Replacing residues in a nanobody against a YwbE family protein

The target is a YwbE family protein: MSLEARAGTEPKRSGTEAEAIGSRRSMDGKNRKDIKPGMKVEIILKRDQKTGKLTEGVVKEILTNSSFHPHGIKVRLADGQVGRVARIVG

The starting nanobody, numbered sequentially along its chain, is: QVQLQESGGGLVQPGGSLRLSCAASGSISDDDEVGWYRQAPGKQREPVAISYTPDNTFYAEPVKGRFTISRDNAQNKVYLQMNSLKPEDTAVYYCWLEEEKTHYLSWGQGTQVTVSS

Predicted structure:
């Protein structure tokens, strides 16, 4: 069946590997539930999107209202700067 | 909150073109972030093209050189011109907008794009 070939191209067959990947993905700042005020993060400011320059700071406020953002959850840092989380440091 | 409505999806042959449109219920400012995401069956929603400002744009690697995002502030619309379409581009395409002033994230309902298999 041609559908089997297309359905068989689904990338995952292993729940255990997906869970390990999911743990590493929780450090990437795309899931709102993984980010809390007080966490140390690296964000990308809007003006830095072309360069990818990272700005380190402590989360004061979570701005994204959805559970997931594919380019990172938007936060406000304690110093007032706003950007999308690229990595959770601690 | 801004509401979004996509149009322009459909069935197209490989090598063909489609232009997706996204109508916003309110004004789109230059500082608002707008973009297109897609989701193929059994896969996670992935970014396709993001306009962070009119002159700062991201394209996903599989679509670079083939897809172009643009804005029309006078019409409160966002477009995705899709050229040289491939079967791998088959997906539901979602428009999204995040208002800079409020940080509210809005999604459209999606429009199906099917490239002949």

All structures and binding effects here are computed predictions, not experimental findings.

The first candidate is Glu33Lys. In the starting design, which serves as the baseline, CDR1 residue Glu33 forms salt bridges with the target's Lys46, Lys74 and Arg84. The Glu33Lys variant is predicted to bind the target worse, and it cannot be placed reliably. A lysine facing three positive side chains presumably turns attraction into repulsion. Glu33 stays.

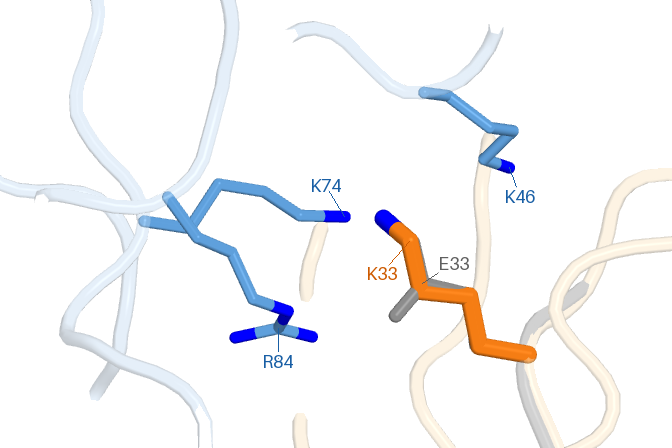
Glu33Lys on the baseline pose, with the old side chain gray, the new one orange, and target Lys46, Lys74 and Arg84 blue. These views use one predicted model apiece and draw its polar contacts as dashes; the discussion ignores those that don't recur across predictions.

Next comes Ile50Gln+Glu98Ser. Ile50 in CDR2 rests against the target's His71, while Glu98 in CDR3 pairs with its Lys74 and Arg84. The predicted effect is weaker binding, again without a dependable pose. Losing either the nonpolar contact or the negative charge could be responsible, and neither replacement is kept.

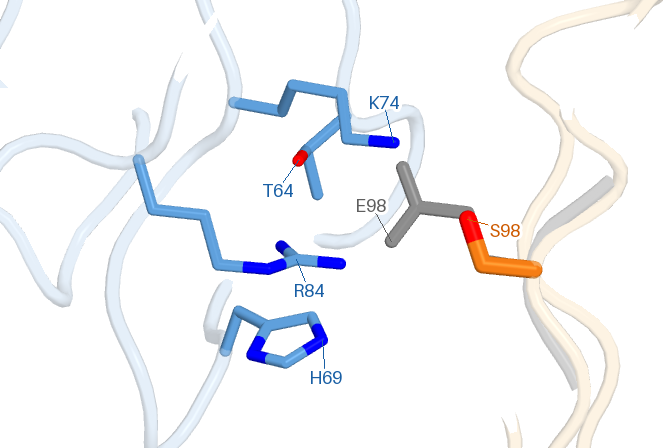
Glu98Ser on the baseline pose, beside target Thr64, His69, Lys74 and Arg84.

Leu105Glu changes a CDR3 residue that only grazes the target's Ser66. It is predicted to render the binder more potent at binding. Glu105 hydrogen-bonds to Ser66 and His69 in that target loop, which seems to outweigh a lost contact between binder Asn56 and target Lys50. This candidate becomes the baseline.

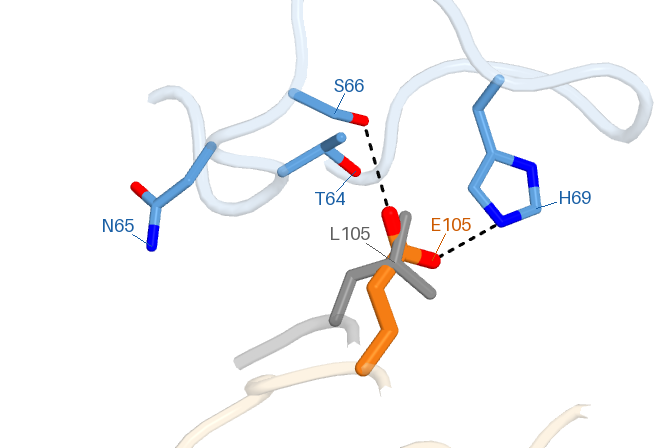
Leu105Glu near target Thr64, Asn65, Ser66 and His69.

Glu33Ser+His103Glu alters both the CDR1 glutamate, with its three salt bridges, and a CDR3 histidine lying against the target's Leu63 and Lys74. Here the pair sharply lowers predicted binding, and no trustworthy pose emerges. Serine cannot form salt bridges and glutamate lacks histidine's ring, so both may contribute. The baseline stands.

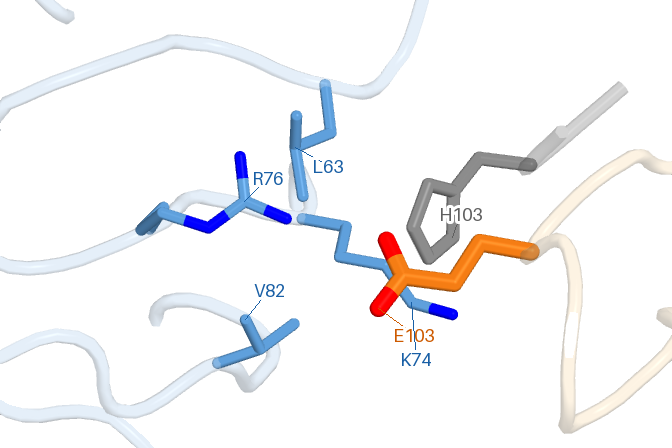
His103Glu near target Leu63, Lys74, Arg76 and Val82.

In Tyr52Trp+Glu105Ala, the outgoing CDR2 tyrosine touches the target's Lys46 and Gln49 and hydrogen-bonds to Gln49 and His71, while Glu105 bonds to Ser66 and His69. This variant is expected to bind worse, and its position on the target is uncertain. Tryptophan may be too bulky, or the hydrogen bonds that alanine cannot make may be missed. Both are discarded.

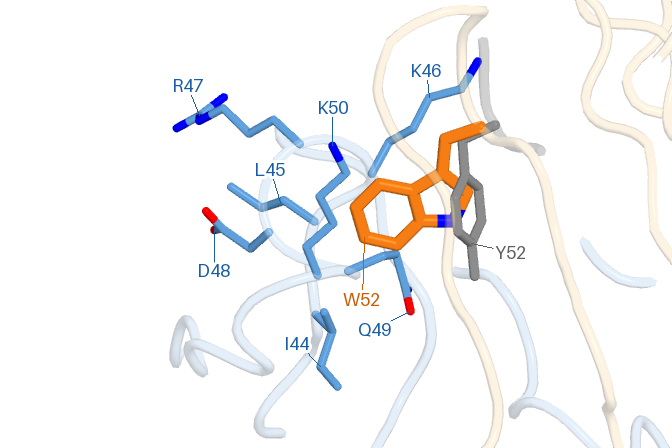
Tyr52Trp on the baseline pose, beside target residues Ile44 through Lys50.

Tyr52Asn changes the same tyrosine alone, with its hydrogen bonds to target Gln49 and His71. The computed effect is that binding gets neither stronger nor weaker. Asn52 makes only glancing contacts, and the interface rearranges. Binder Glu33 trades its salt bridges to Lys46 and Lys74 for hydrogen bonds to His69 and His71, Glu100 loses target Lys46, and Ile50 reaches target Pro70. Gains appear to offset losses, suggesting that the tyrosine is dispensable. The baseline is unchanged.

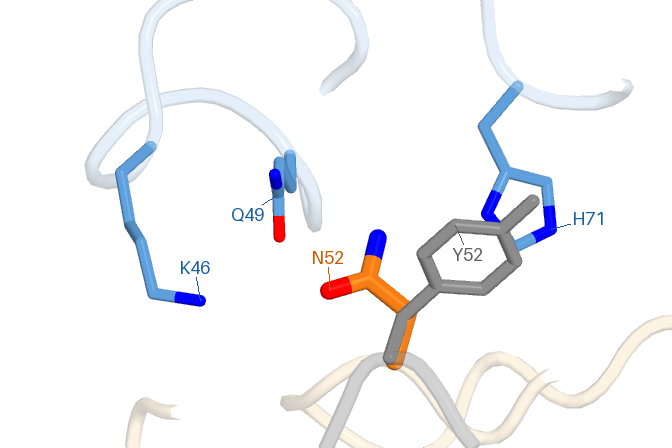
Tyr52Asn near target Lys46, Gln49 and His71, with the old binder laid onto the new pose.

Tyr52Arg+Glu100Asp revisits that tyrosine and shortens a CDR3 glutamate that bridges to the target's Lys46 and Lys74. The pair is expected to leave the binder about as potent as before. Arg52 leans on His71 but brings its charge close to the target's positive Arg84, and Asp100 keeps only the Lys46 bridge. Binder Glu33 again gives up Lys46 and Lys74, and both it and Ile50 gain contacts on the loop carrying His69, perhaps in compensation. Neither replacement is adopted.

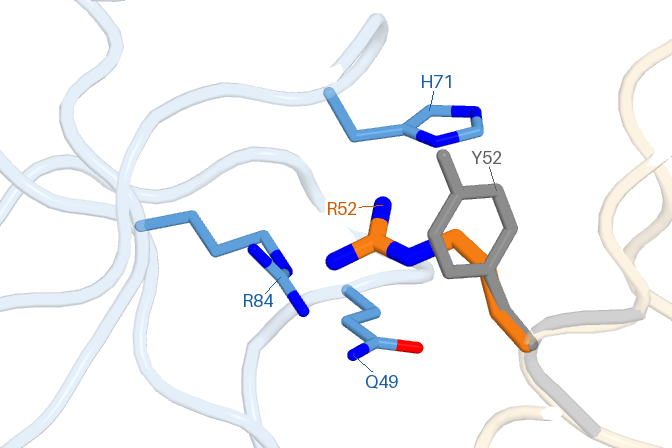
Tyr52Arg near target Gln49, His71 and Arg84, with the old binder laid onto the new pose.

Tyr52Leu+Glu98Asp combines another change to the tyrosine by target Gln49 and His71 with a shortening of the acid that pairs with Lys74 and Arg84. Here the replacements greatly raise predicted binding. Leu52 packs against His71 and makes a backbone hydrogen bond with target Lys46, while Asp98 retains both salt bridges. Binder Glu33 gains a hydrogen bond to His69, and Ile50 settles against His69 and Pro70, although Glu33 loses its bridges to Lys46 and Lys74 and Glu100 its bridge to Lys46.

Similar shifts bring no benefit in the two preceding candidates, so they cannot be the whole explanation. Leucine may supply packing without a repelling charge, or aspartate may fit the shifted pose better. Both enter the baseline.

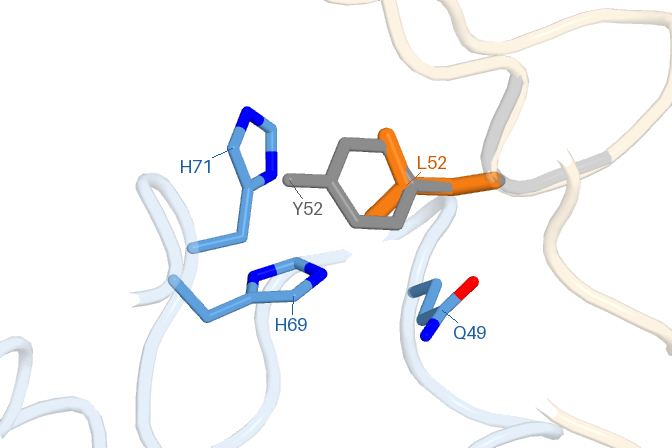
Tyr52Leu near target Gln49, His69 and His71, with the old binder laid onto the new pose.

His103Glu+Tyr104Thr changes two CDR3 neighbors. His103 now sits against the target's Leu63, Lys74 and Val82 and hydrogen-bonds to Lys74, whereas Tyr104 has no lasting contact. The variant is predicted to bind far worse. Glu103 gains a salt bridge to target Arg76 but keeps only Val82 of the old contacts, and Thr104 stays clear of the target. Binder Asp31 also loses its packing on Lys46, and Glu105 its bond to Ser66. Both candidates containing His103Glu fare badly, hinting that the ring matters more than an added charge, though neither isolates it. The pair is dropped.

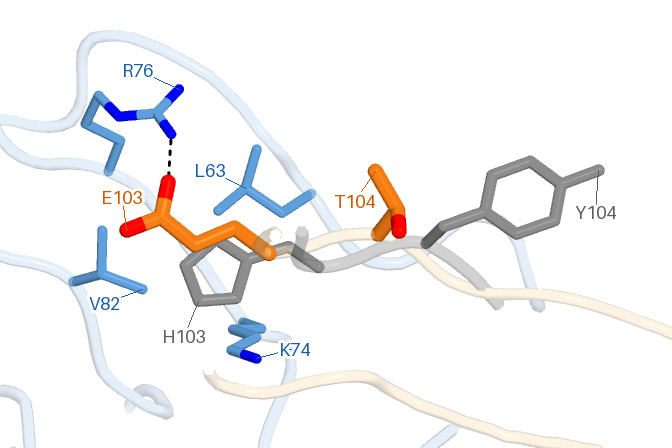
His103Glu+Tyr104Thr with target Leu63, Lys74, Arg76 and Val82.

Thr53Ser+Phe58Trp lies in CDR2, where Thr53 brushes the target's Lys46 and Gln49 and Phe58 covers its Pro70 and His71. The predicted effect is stronger binding. Ser53 has no persistent contact, while Trp58 keeps both of phenylalanine's partners. A broader aromatic face plausibly suits the proline and histidine rings, although serine's share is unknown. Both join the baseline.

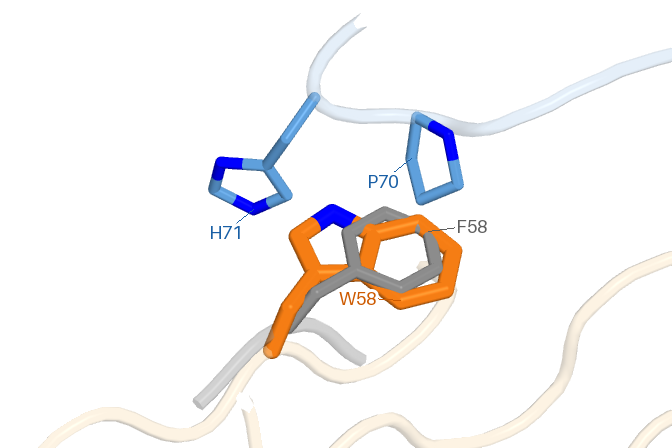
Phe58Trp beside target Pro70 and His71.

Glu99Asp+Lys101Arg preserves both charges in a stretch of CDR3 where Glu99 just reaches the target's Lys74 and Lys101 makes no regular contact. The pair renders the binder neither more nor less potent in the prediction. Neither new side chain engages the target, which may be why. Elsewhere, binder Glu33 swaps target His69 for Lys46, and Ile50 gains packing on His71. The baseline is retained.

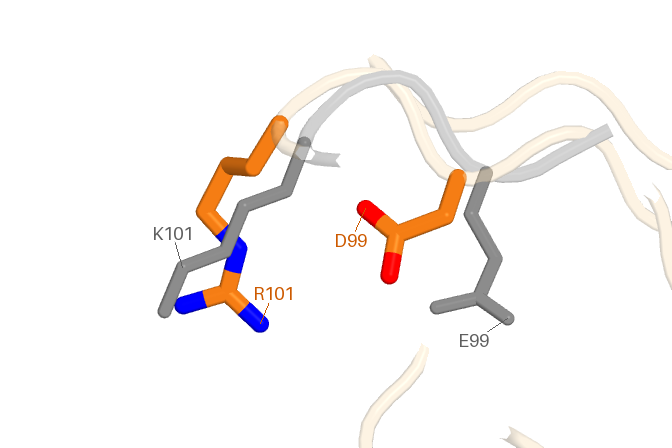
Glu99Asp+Lys101Arg, with no target residue close enough to draw.

Glu99Thr+Glu105Arg replaces two acids: Glu99, at the fringe of target Lys74, and Glu105, which now lies along target Thr64 and Asn65 and hydrogen-bonds to the backbone of Asn65 and Ser66. Here the pair lowers predicted binding. Thr99 remains marginal, while Arg105 packs along Leu63 to Asn65 and bonds to the Leu63 backbone. Binder Tyr37 and Trp96 even gain hydrogen bonds to that loop, so the contacts do not explain the decline. Added positive charge near a basic surface may be the cost. Neither replacement is kept.

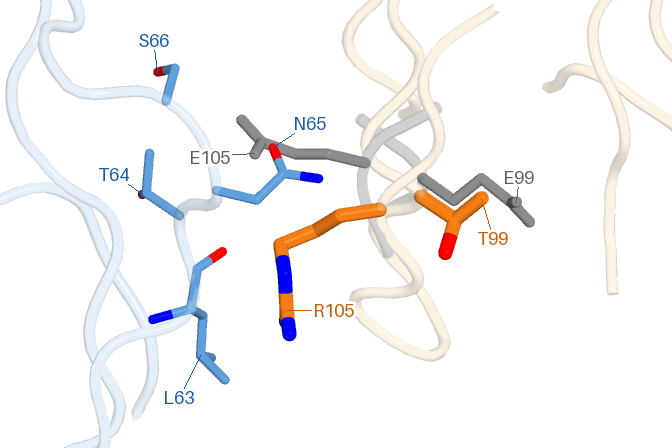
Glu99Thr+Glu105Arg with target Leu63, Thr64, Asn65 and Ser66.

Lys101Arg is then tried alone, at a position with no sustained hold on the target. The variant is expected to bind about equally. Arginine finds no partner either and carries the same charge, so little change is unsurprising. Lys101 stays.

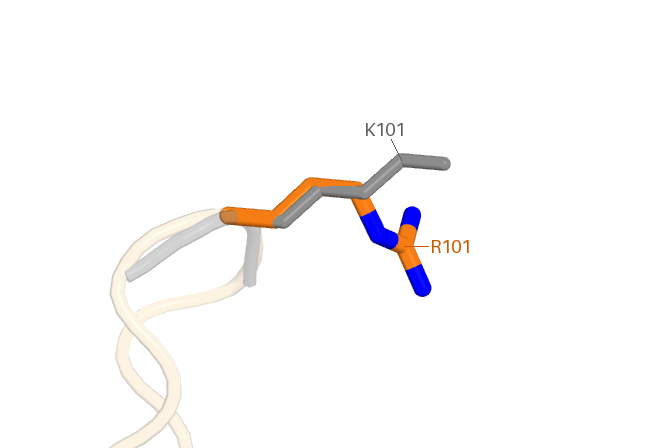
Lys101Arg, with the old binder laid onto the new pose and no target residue within drawing range.

In Glu100Phe+Glu105Thr, the original Glu100 rests on the target's Lys46 and pairs with Lys74, while Glu105 holds the loop from Thr64 to Ser66. The modelled effect is that binding weakens. Phe100 still touches Lys46 but cannot form the salt bridge, and Thr105 retains only packing on Asn65. Lost charge pairing, reduced loop contact or both could account for this, and the baseline stands.

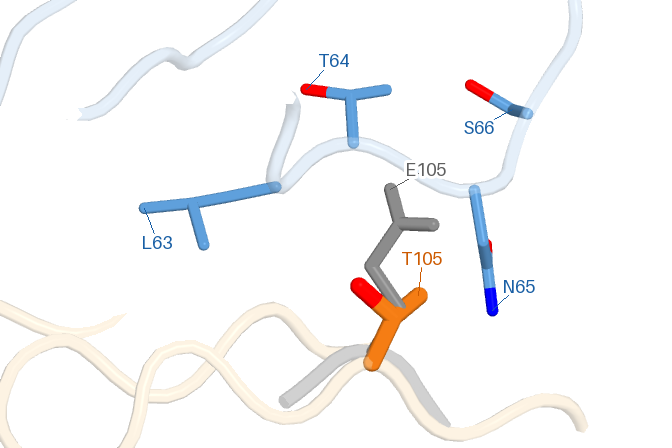
Glu105Thr near target Leu63, Thr64, Asn65 and Ser66.

Ser29Leu changes a CDR1 residue that makes no consistent target contact. It is predicted to leave binding potency about the same. Leu29 also stays away from the target, so its nonpolar surface apparently has nothing to cover. It is not carried forward.

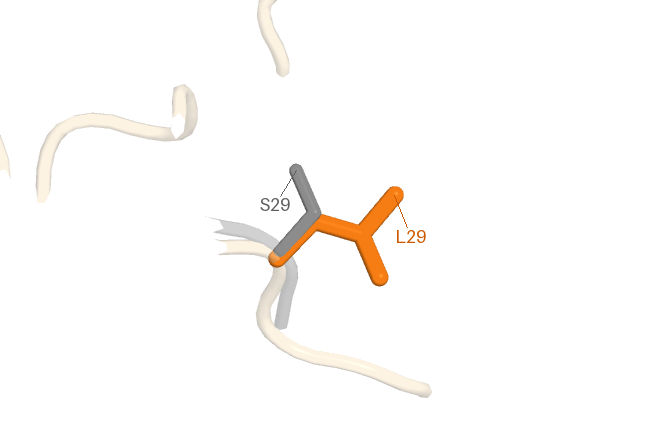
Ser29Leu, with no target residue near enough to show.

Trp96Leu+Glu105Leu replaces a CDR3 tryptophan that touches the target's His69 and restores the starting leucine in place of the glutamate bonded to the backbone of Asn65 and Ser66. Here the pair raises predicted binding. Leu96 has no steady contact, and Leu105 packs on Thr64 and Asn65 without the hydrogen bonds. Binder Glu33 now packs against His69, and framework Trp107 hydrogen-bonds to Asn65. Removing the bulky ring may let the target loop settle differently, though neither replacement is isolated. The earlier advantage of Glu105 may therefore depend on its surroundings. This becomes the baseline.

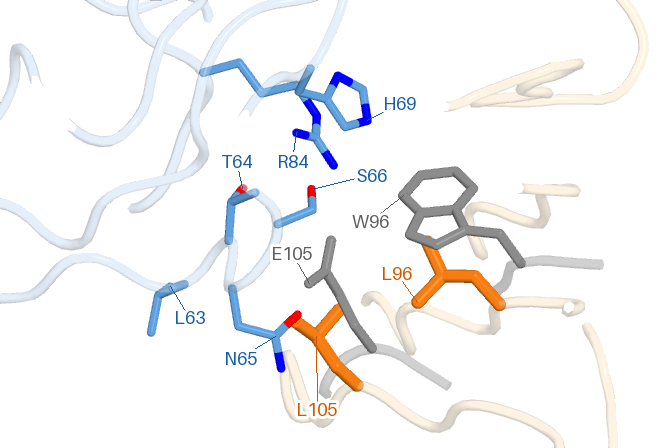
Trp96Leu+Glu105Leu with target Leu63, Thr64, Asn65, Ser66, His69 and Arg84.

Asp31Leu+Asp98Tyr exchanges CDR1 Asp31, which touches the target's Lys46 and makes a backbone hydrogen bond with it, and Asp98, the partner of Lys74 and Arg84. The variant is predicted to bind worse. Leu31 keeps only the backbone bond, and Tyr98 packs on target Thr64 and Lys74 without salt bridges. Binder Tyr37 and Asp55 gain polar contacts, but His103 loses its bond to Lys74 and Leu105 its packing on Asn65. As with Glu98Ser, the missing charge at 98 is a plausible but unproven cause. The pair is dropped.

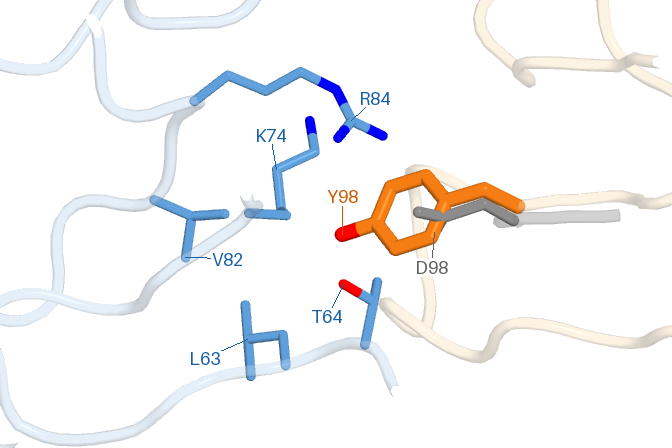
Asp98Tyr near target Leu63, Thr64, Lys74, Val82 and Arg84.

The best design overall carries Tyr52Leu+Thr53Ser+Phe58Trp+Trp96Leu+Glu98Asp. It has a confidently modelled interface and is predicted to bind far better than the start.

Its sequence is: QVQLQESGGGLVQPGGSLRLSCAASGSISDDDEVGWYRQAPGKQREPVAISLSPDNTWYAEPVKGRFTISRDNAQNKVYLQMNSLKPEDTAVYYCLLDEEKTHYLSWGQGTQVTVSS

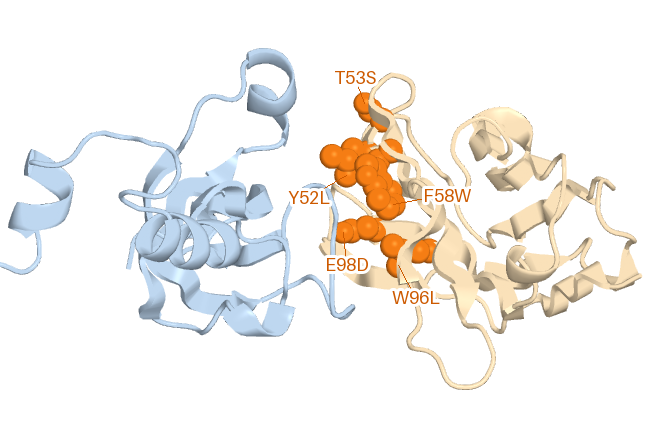
The final complex, with the target pale blue, the binder pale orange and side chains that differ from the start as orange spheres.

Against this target, the predictions favor acidic side chains facing the basic patch of Lys46, Lys74 and Arg84. Binder Glu33 pairs with Arg84, Asp98 with Lys74 and Arg84, and Glu100 with Lys74, while Asp31 holds Lys46. The target loop from Phe68 to His71 is best met by nonpolar and aromatic residues, supplied by binder Pro47, Ile50, Leu52 and Trp58. Histidine appears well suited to position 103, against target Leu63, Lys74 and Val82. Position 105 can follow the loop around Asn65 with glutamate or leucine, depending on context, and leucine does well alongside a smaller residue at 96.

The predictions disfavor lysine at 33 and, less certainly because these changes come in pairs, removing the acids at 33, 98 or 100, putting glutamate at 103, or using alanine, threonine or arginine at 105. The replacements tried at 29 and 101, away from the target, offer no computed gain.